A tryptophan sits in the middle of a mostly helical patch on our target, a DNA packaging protein from Eubacteriales, with leucines, tyrosines and charged side chains around it. What should a nanobody offer such a surface? Every structure and outcome here comes from computation, not from laboratory measurement.

The target: MIITLEEAKNLLRVDFEEDNGLIQTLINTIPQYLENKTGRPWDTDVINPLVKTLAGFLLKSWYDGSTPQLEKTIENIIATLTPMAR

The starting nanobody: DVQLVESGGGLVQPGGSLRLSCAASGRTVIPPVMGWFRQAPGKAREFVVAIQGRSRKYDAVSLEGRFTISRDNAKNTVYLQINSLRPEDTAVYYCASSNTVIEAGEDFEGAADYWGQGTLVTVSS

Backbone model:
Amino acid sequence: MIITLEEAKNLLRVDFEEDNGLIQTLINTIPQYLENKTGRPWDTDVINPLVKTLAGFLLKSWYDGSTPQLEKTIENIIATLTPMAR
Amino acid sequence: DVQLVESGGGLVQPGGSLRLSCAASGRTVIPPVMGWFRQAPGKAREFVVAIQGRSRKYDAVSLEGRFTISRDNAKNTVYLQINSLRPEDTAVYYCASSNTVIEAGEDFEGAADYWGQGTLVTVSS
């Protein structure tokens, strides 16, 4: 588990419950998204702190919309993770 | 599976407005992406607008912002507000959803997993 619903809601500053289903759906997308981008799974071992940070940025981007700066940050972190994939 | 049911189509005059609805039903989870496509007679289906998450929106540039999507997650429903209607907007409008997010450089049509049956919008001249 890269990020829990409670962690995600705290990061997104969501204090209501009506979006819990949507947020959980986005959380469930993260593992396959990262595997597709980097060529390995990131949810089968101890969670890399950079991966958890990236998950937070992905959720912000997917849930509330993004900015050019956020998209660049996401791209840079993915680029950092890719050489670490074996 | 997710079932999508569109409603709200009909006959409108040029310059008018119309609001379409798409109710999603099925197993459990609100789809991360929902959106709208349209197909005019004799033309290929084309992307109109999509929403990802709560408020991340994607519009077809050629539609000049006349098409606005919104969603109500409590009802698992998306809406398409069509303003300043033109005769070329006459088409069957389809709701679609995806179990995954839209990737950079990817269009929603390639990611859509479920499609509704469509609702006809006719704009008379």

Numbering runs sequentially along each chain, without an antibody scheme. The tryptophan is the target's Trp62. The binder's CDR1 loop lies against target Leu22 and Thr25, CDR2 follows the stretch from Ser61 to Gly65, and CDR3 reaches Tyr33 and Lys37. Each step makes substitutions in the binder, starting from the best design so far.

## Step 1: Lysine at 54

Q: What happens when Arg54Lys exchanges one positive side chain for another in CDR2?

A: Predicted affinity holds about level, and arginine stays. Both residues rest against target Tyr63 and share a backbone hydrogen bond with it. The salt bridge moves from target Asp64 to Asp19, apparently an even trade.

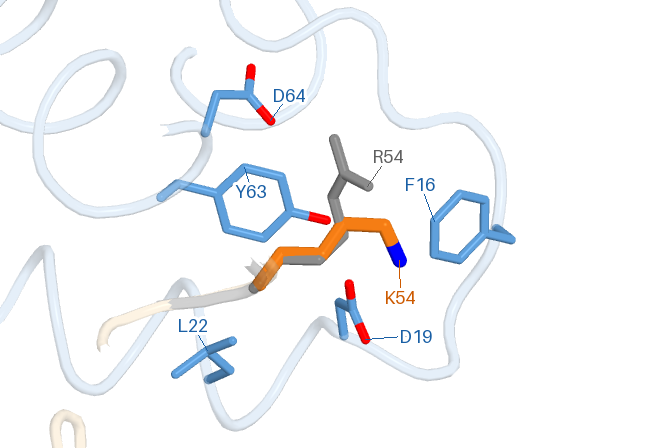
Arg54Lys near Asp19, Tyr63 and Asp64, with the old side chain gray, the new one orange and target residues blue. Throughout, dashed lines are the polar contacts of just the one model drawn; the text goes by what most predictions agree on, which may be fewer bonds.

## Step 2: Lysine at 30

Q: How does a charge in CDR1, Ile30Lys, fare?

A: It comes out behind in the prediction. Isoleucine lies against target Leu22 while its backbone hydrogen-bonds to Thr25, and the lysine variant has no reliable placement. A flexible, charged side chain is probably a poor neighbour for that leucine.

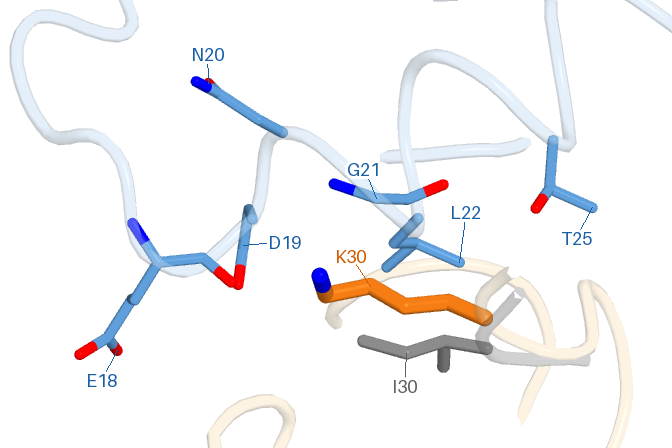
Ile30Lys overlaid on the earlier pose, near target Gly21, Leu22 and Thr25.

## Step 3: Leucine at 54

Q: What if Arg54Leu makes this CDR2 position hydrophobic?

A: Predicted affinity falls sharply, and the binding geometry becomes uncertain. Leucine cannot reproduce arginine's salt bridge to target Asp64. Since lysine is tolerated, positive charge seems to matter here.

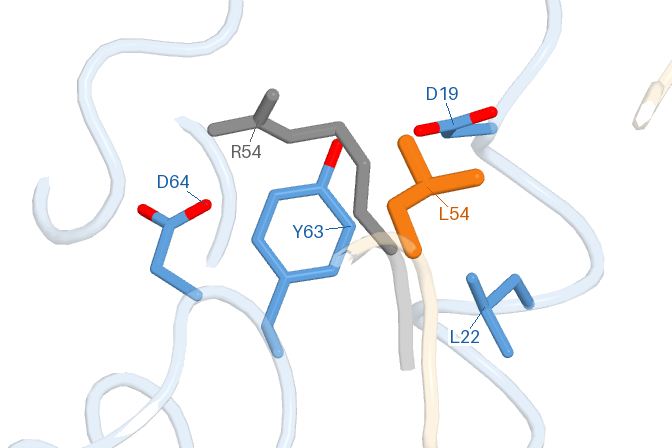
Arg54Leu overlaid on the earlier pose, near target Asp19, Tyr63 and Asp64.

## Step 4: Positions 30, 53 and 55

Q: What do Ile30Leu in CDR1 and Gly53Met and Ser55Thr in CDR2 do together?

A: They are expected to reduce affinity greatly. Gly53 only grazes target Leu22, Trp62 and Tyr63, Ser55 hydrogen-bonds to the backbone of Tyr63 and Asp64, and Ile30 touches Leu22. The variant yields no dependable complex. Methionine may crowd the interface, but the three effects cannot be separated.

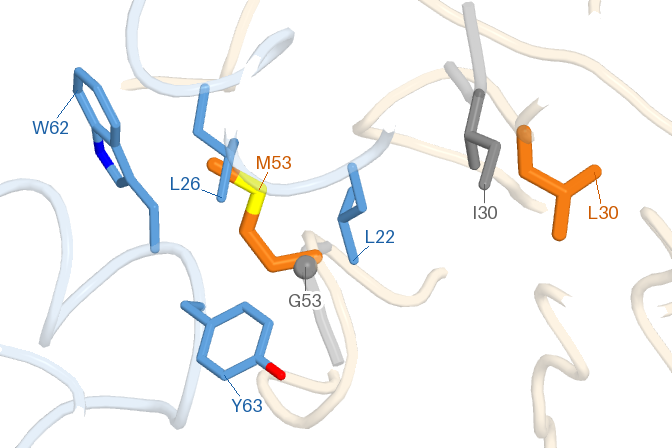
Gly53Met and Ile30Leu overlaid on the earlier pose, near target Leu22, Leu26, Trp62 and Tyr63.

## Step 5: Alanine at 53

Q: And Gly53Ala alone, which adds a methyl group to CDR2?

A: Predicted affinity falls. With alanine, the binder no longer settles convincingly on the target. Glycine's faint contact with target Leu22, Trp62 and Tyr63 may leave no room for a side chain, or the loop may need a backbone shape that glycine adopts most easily.

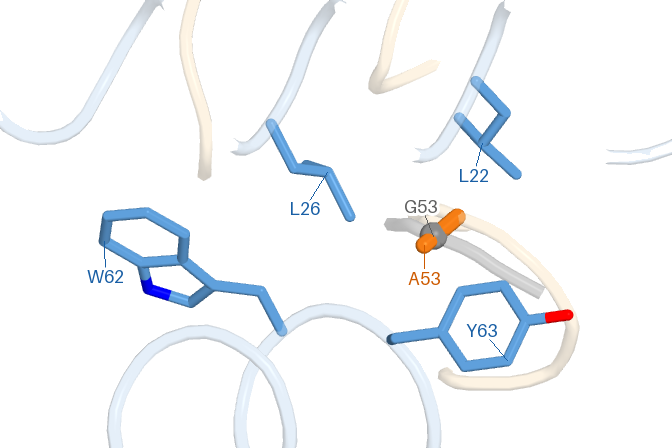
Gly53Ala beside target Leu22, Leu26, Trp62 and Tyr63.

## Step 6: Threonine at 101

Q: Val101Thr replaces a methyl with a hydroxyl in CDR3. What follows?

A: The variant comes out far behind in the prediction. Valine nestles among target Thr29, Tyr33 and Trp62, whereas threonine's contacts cannot be assigned with confidence. The two have nearly the same shape, so the likely cost is burying a polar group against aromatic rings.

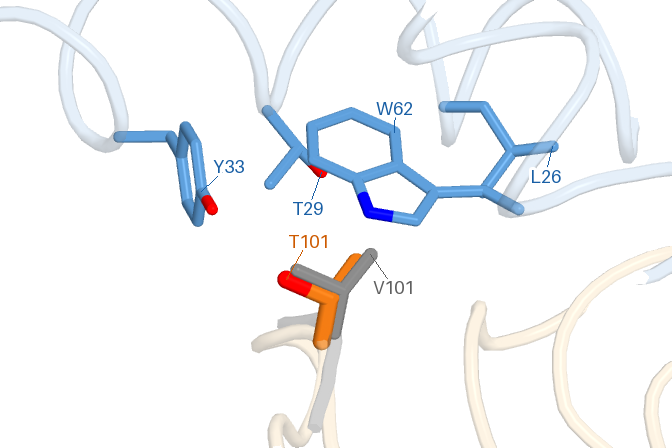
Val101Thr overlaid on the earlier pose, near target Thr29, Tyr33 and Trp62.

## Step 7: Tyrosine at 52

Q: What does an aromatic ring in CDR2, Gln52Tyr, do?

A: It is expected to reduce affinity, so the starting design remains the best so far. Glutamine leans on target Trp62, and no clear arrangement emerges with tyrosine. Its rigid ring may be too bulky for the space.

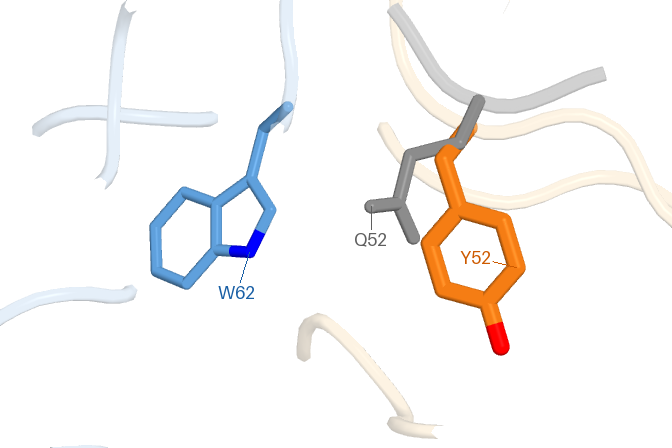
Gln52Tyr beside target Trp62.

## Step 8: Leucines at 52 and 56

Q: How does CDR2 respond to Gln52Leu together with Arg56Leu?

A: Predicted affinity rises sharply, and both substitutions are carried forward. Leu52 keeps glutamine's contact with target Trp62, and Leu56 joins it there, giving up arginine's hydrogen bonds to Ser61, contact with Gly65 and salt bridge to Glu71. The backbone bonds of binder residues 54 and 55 shift from target Tyr63 to Trp62. Hydrophobic cover for the tryptophan plausibly explains the gain, though neither leucine is tested alone.

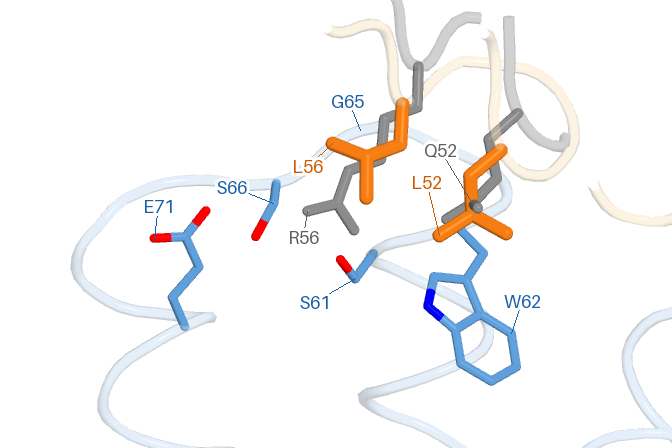
Gln52Leu and Arg56Leu near target Ser61, Trp62, Gly65 and Glu71.

## Step 9: Positions 56, 101 and 103

Q: What comes of Leu56Arg in CDR2 with Val101Pro and Glu103Asp in CDR3?

A: The trio lands far behind in the prediction. Arg56 leaves target Trp62 and recovers Ser61, Gly65 and Glu71. Proline retains valine's contacts with Thr29 and Trp62 but loses Tyr33, while Asp103 keeps glutamate's links to Tyr33 and Lys37. Thinner cover on the aromatic rings may contribute, but no single substitution can be blamed.

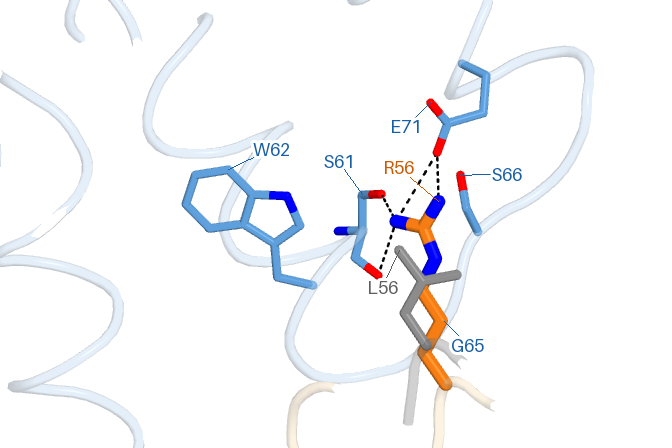
Leu56Arg near target Ser61, Trp62, Gly65 and Glu71.

## Step 10: Serine at 53

Q: With leucines now nearby in CDR2, what does Gly53Ser do?

A: Predicted affinity falls steeply. Glycine just brushes target Leu22, Leu26 and Trp62, and the serine variant cannot be placed reliably. As with alanine, a lack of space or a strained backbone is a reasonable guess.

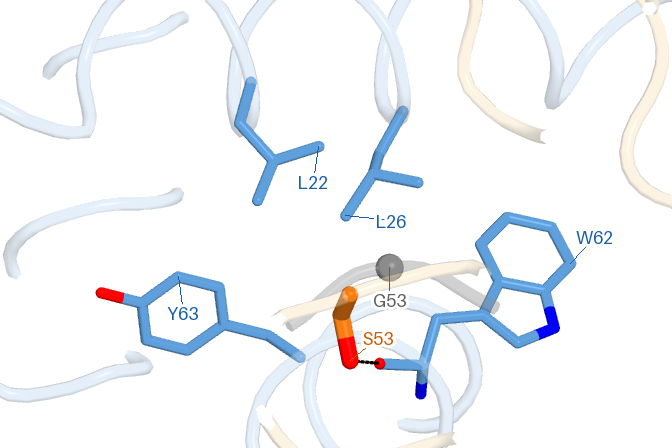
Gly53Ser beside target Leu22, Leu26, Trp62 and Tyr63.

## Step 11: Tyrosine at 54

Q: How does Arg54Tyr fare in the same loop?

A: It is expected to reduce affinity substantially. Arginine lies along target Tyr63, hydrogen-bonds to the target backbone and pairs with Asp64, while tyrosine leaves the complex ill defined. As with leucine here, the missing charge is a likely cause.

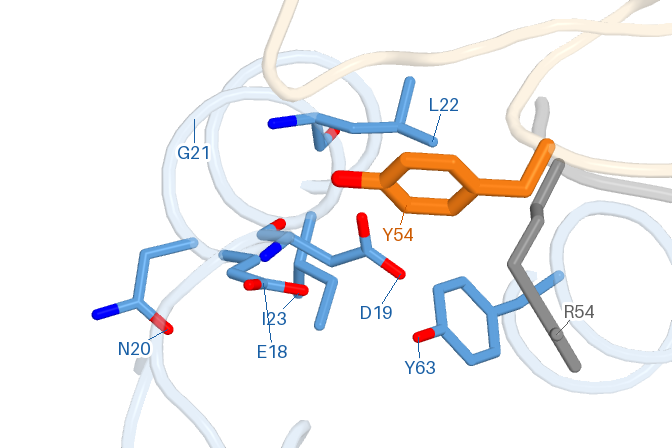
Arg54Tyr overlaid on the earlier pose, near target Asp19, Leu22 and Tyr63.

## Step 12: Positions 56 and 103

Q: What about Leu56Arg and Glu103Asp, with Val101 left in place?

A: This pair comes out far behind in the prediction, so a large loss does not require the proline. Arg56 still touches target Trp62 and adds bonds to Ser61 and Glu71. Asp103 preserves the hydrogen bond to Tyr33 and the salt bridge to Lys37. These contacts do not explain the result.

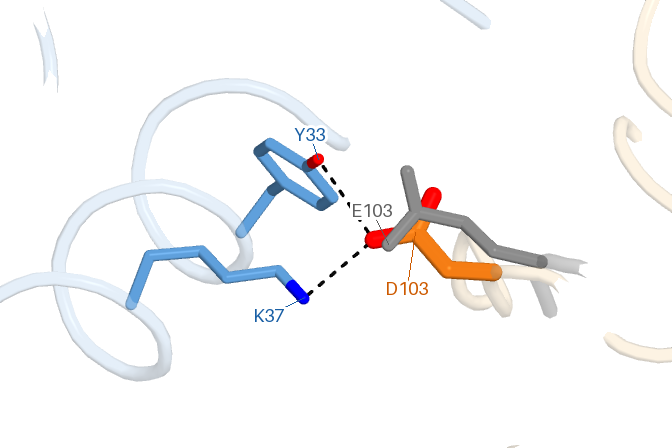
Glu103Asp beside target Tyr33 and Lys37.

## Step 13: Arginine at 55

Q: Ser55Arg adds a positive charge to CDR2. What is the effect?

A: Predicted affinity is essentially unchanged, and serine stays. Arginine keeps the backbone bond to target Trp62 and lies against Tyr63 and Asp64, but loses serine's hydrogen bond to the Tyr63 backbone. Binder Arg54 meanwhile switches its salt bridge from Asp64 to Asp19. Gains and losses seem to cancel.

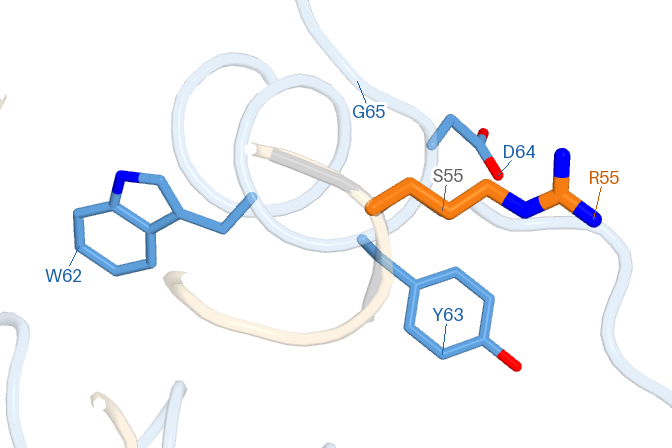
Ser55Arg near target Trp62, Tyr63 and Asp64.

## Step 14: Positions 31, 52 and 54

Q: Where does Pro31Asn in CDR1 lead when combined with Leu52Glu and Arg54Ile in CDR2?

A: Predicted affinity falls a long way, with no trustworthy geometry for the complex. Pro31 hardly meets target Leu22 and Thr25, though it may stiffen its loop. Glutamate puts a charge where leucine covers Trp62, and isoleucine cannot pair with Asp64. Any of these could contribute.

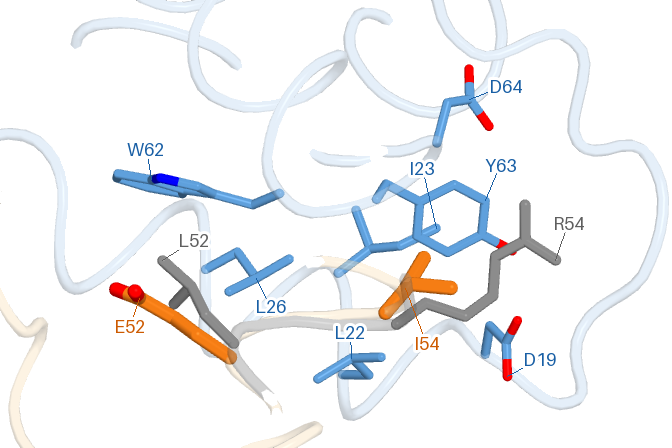
Arg54Ile and Leu52Glu overlaid on the earlier pose, near target Asp19, Trp62, Tyr63 and Asp64.

## Step 15: Positions 30, 56 and 110

Q: What happens with one substitution in each CDR: Ile30His, Leu56Arg and Gly110Asp?

A: The combination comes out ahead in the prediction and becomes the best design so far. Histidine keeps isoleucine's contacts with target Gly21, Leu22 and Thr25. Arg56 trades Trp62 for Ser61, Gly65 and Glu71, and the backbones of binder residues 54 and 55 pair with Tyr63 again. Position 110 has no lasting target contact before or after.

Credit cannot be divided. Still, Arg56 is evidently compatible with a gain, which casts suspicion on the shorter Asp103 in steps 9 and 12.

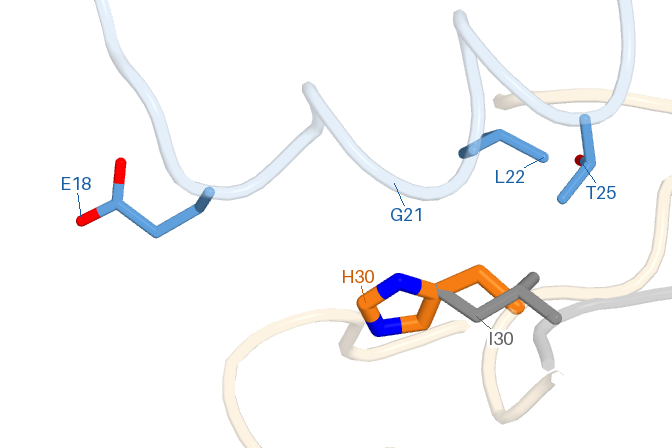
Ile30His near target Glu18, Gly21, Leu22 and Thr25.

## Step 16: Arginine at 55, beside Arg56

Q: What does Ser55Arg do in this version of CDR2?

A: It is expected to enhance affinity, and it is kept. The backbone bond to target Tyr63 remains, and arginine rests against Asp64 in place of serine's hydrogen bond to that residue's backbone. Framework Asn73 also gains contact with target Leu22. Positive charge beside Asp64 may help, but the neutral result in step 13 suggests that the benefit depends on the surrounding residues.

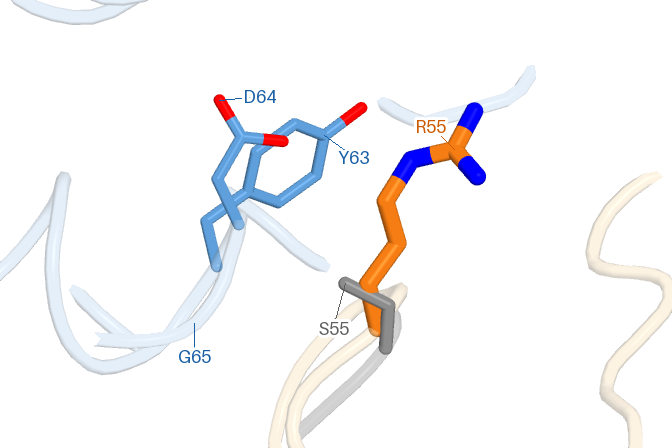
Ser55Arg near target Tyr63, Asp64 and Gly65.

## Step 17: Lysine at 54, beside Arg55

Q: How does Arg54Lys fare with two arginines following it?

A: Predicted affinity rises, and lysine is carried forward. It preserves arginine's salt bridge to target Asp19 and its contacts with Tyr63, and now also presses against Asp19. Unlike in step 1, position 54 already faces Asp19 while binder Arg55 attends to Asp64, an arrangement that the shorter lysine may fit more neatly.

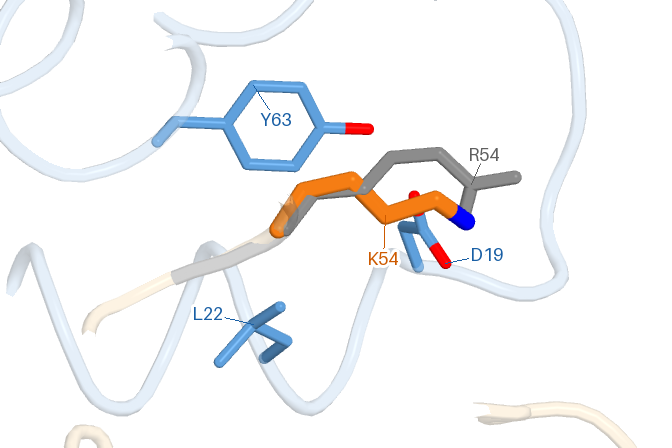
Arg54Lys near target Asp19, Leu22 and Tyr63.

## Step 18: Glutamine at 56, lysine at 103

Q: What results from Arg56Gln in CDR2 with Glu103Lys in CDR3?

A: Predicted affinity falls heavily, and neither is kept. Glutamine still hydrogen-bonds to target Ser61 but loses Gly65 and the salt bridge to Glu71. Lys103 takes up Glu71 instead, abandoning glutamate's bonds to Tyr33 and Lys37, and binder Arg55 loses a salt bridge to Asp64. The new charge pair probably cannot repay these losses, though each substitution's share is unknown.

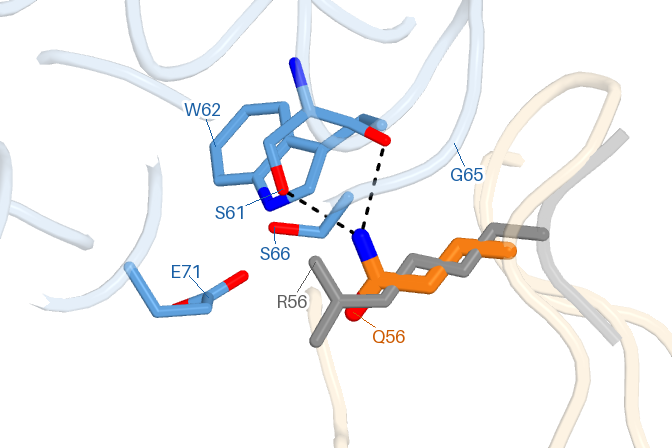
Arg56Gln near target Ser61, Gly65 and Glu71.

## What the target asks of a binder

The best design overall is that of step 17, far ahead of the start in predicted affinity. It carries Ile30His, Gln52Leu, Arg54Lys, Ser55Arg and Gly110Asp.

Its sequence: DVQLVESGGGLVQPGGSLRLSCAASGRTVHPPVMGWFRQAPGKAREFVVAILGKRRKYDAVSLEGRFTISRDNAKNTVYLQINSLRPEDTAVYYCASSNTVIEAGEDFEDAADYWGQGTLVTVSS

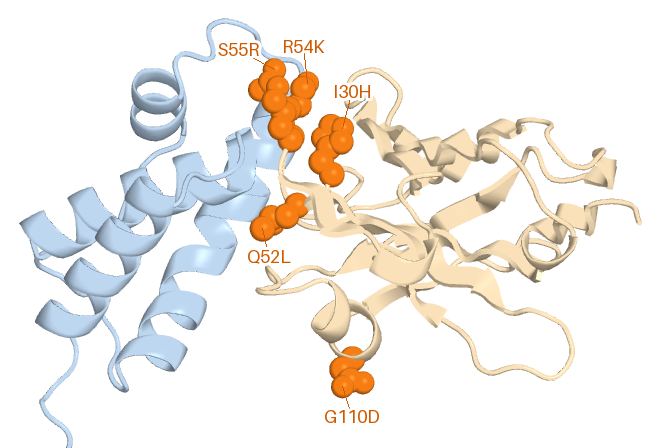
The whole final complex, with the target pale blue, the binder pale orange and the side chains that differ from the start as orange spheres.

The predictions favor modest hydrophobic side chains around target Trp62: leucine at binder position 52 and valine at 101, which also meets Tyr33. Glycine is preferred at 53. In CDR1, His30 and Pro32 cover the target helix from Gly21 to Leu26, although the individual value of His30, like that of Asp110 in CDR3, is unresolved.

Around this centre, they favor complementary charges: binder Lys54 for target Asp19, Arg55 for Asp64, Arg56 for Glu71 and Glu103 for Lys37, with the CDR2 backbone hydrogen-bonded to Tyr63. Position 56 can alternatively offer a leucine to Trp62.

They disfavor even a small side chain at 53, uncharged replacements at 54, tyrosine at 52, lysine at 30 and a hydroxyl at 101. Shortening or reversing the charge-bearing side chain at 103 also looks unfavorable, though it is seen only in combinations. A substitution that is neutral in the prediction deserves another look once its neighbours have changed.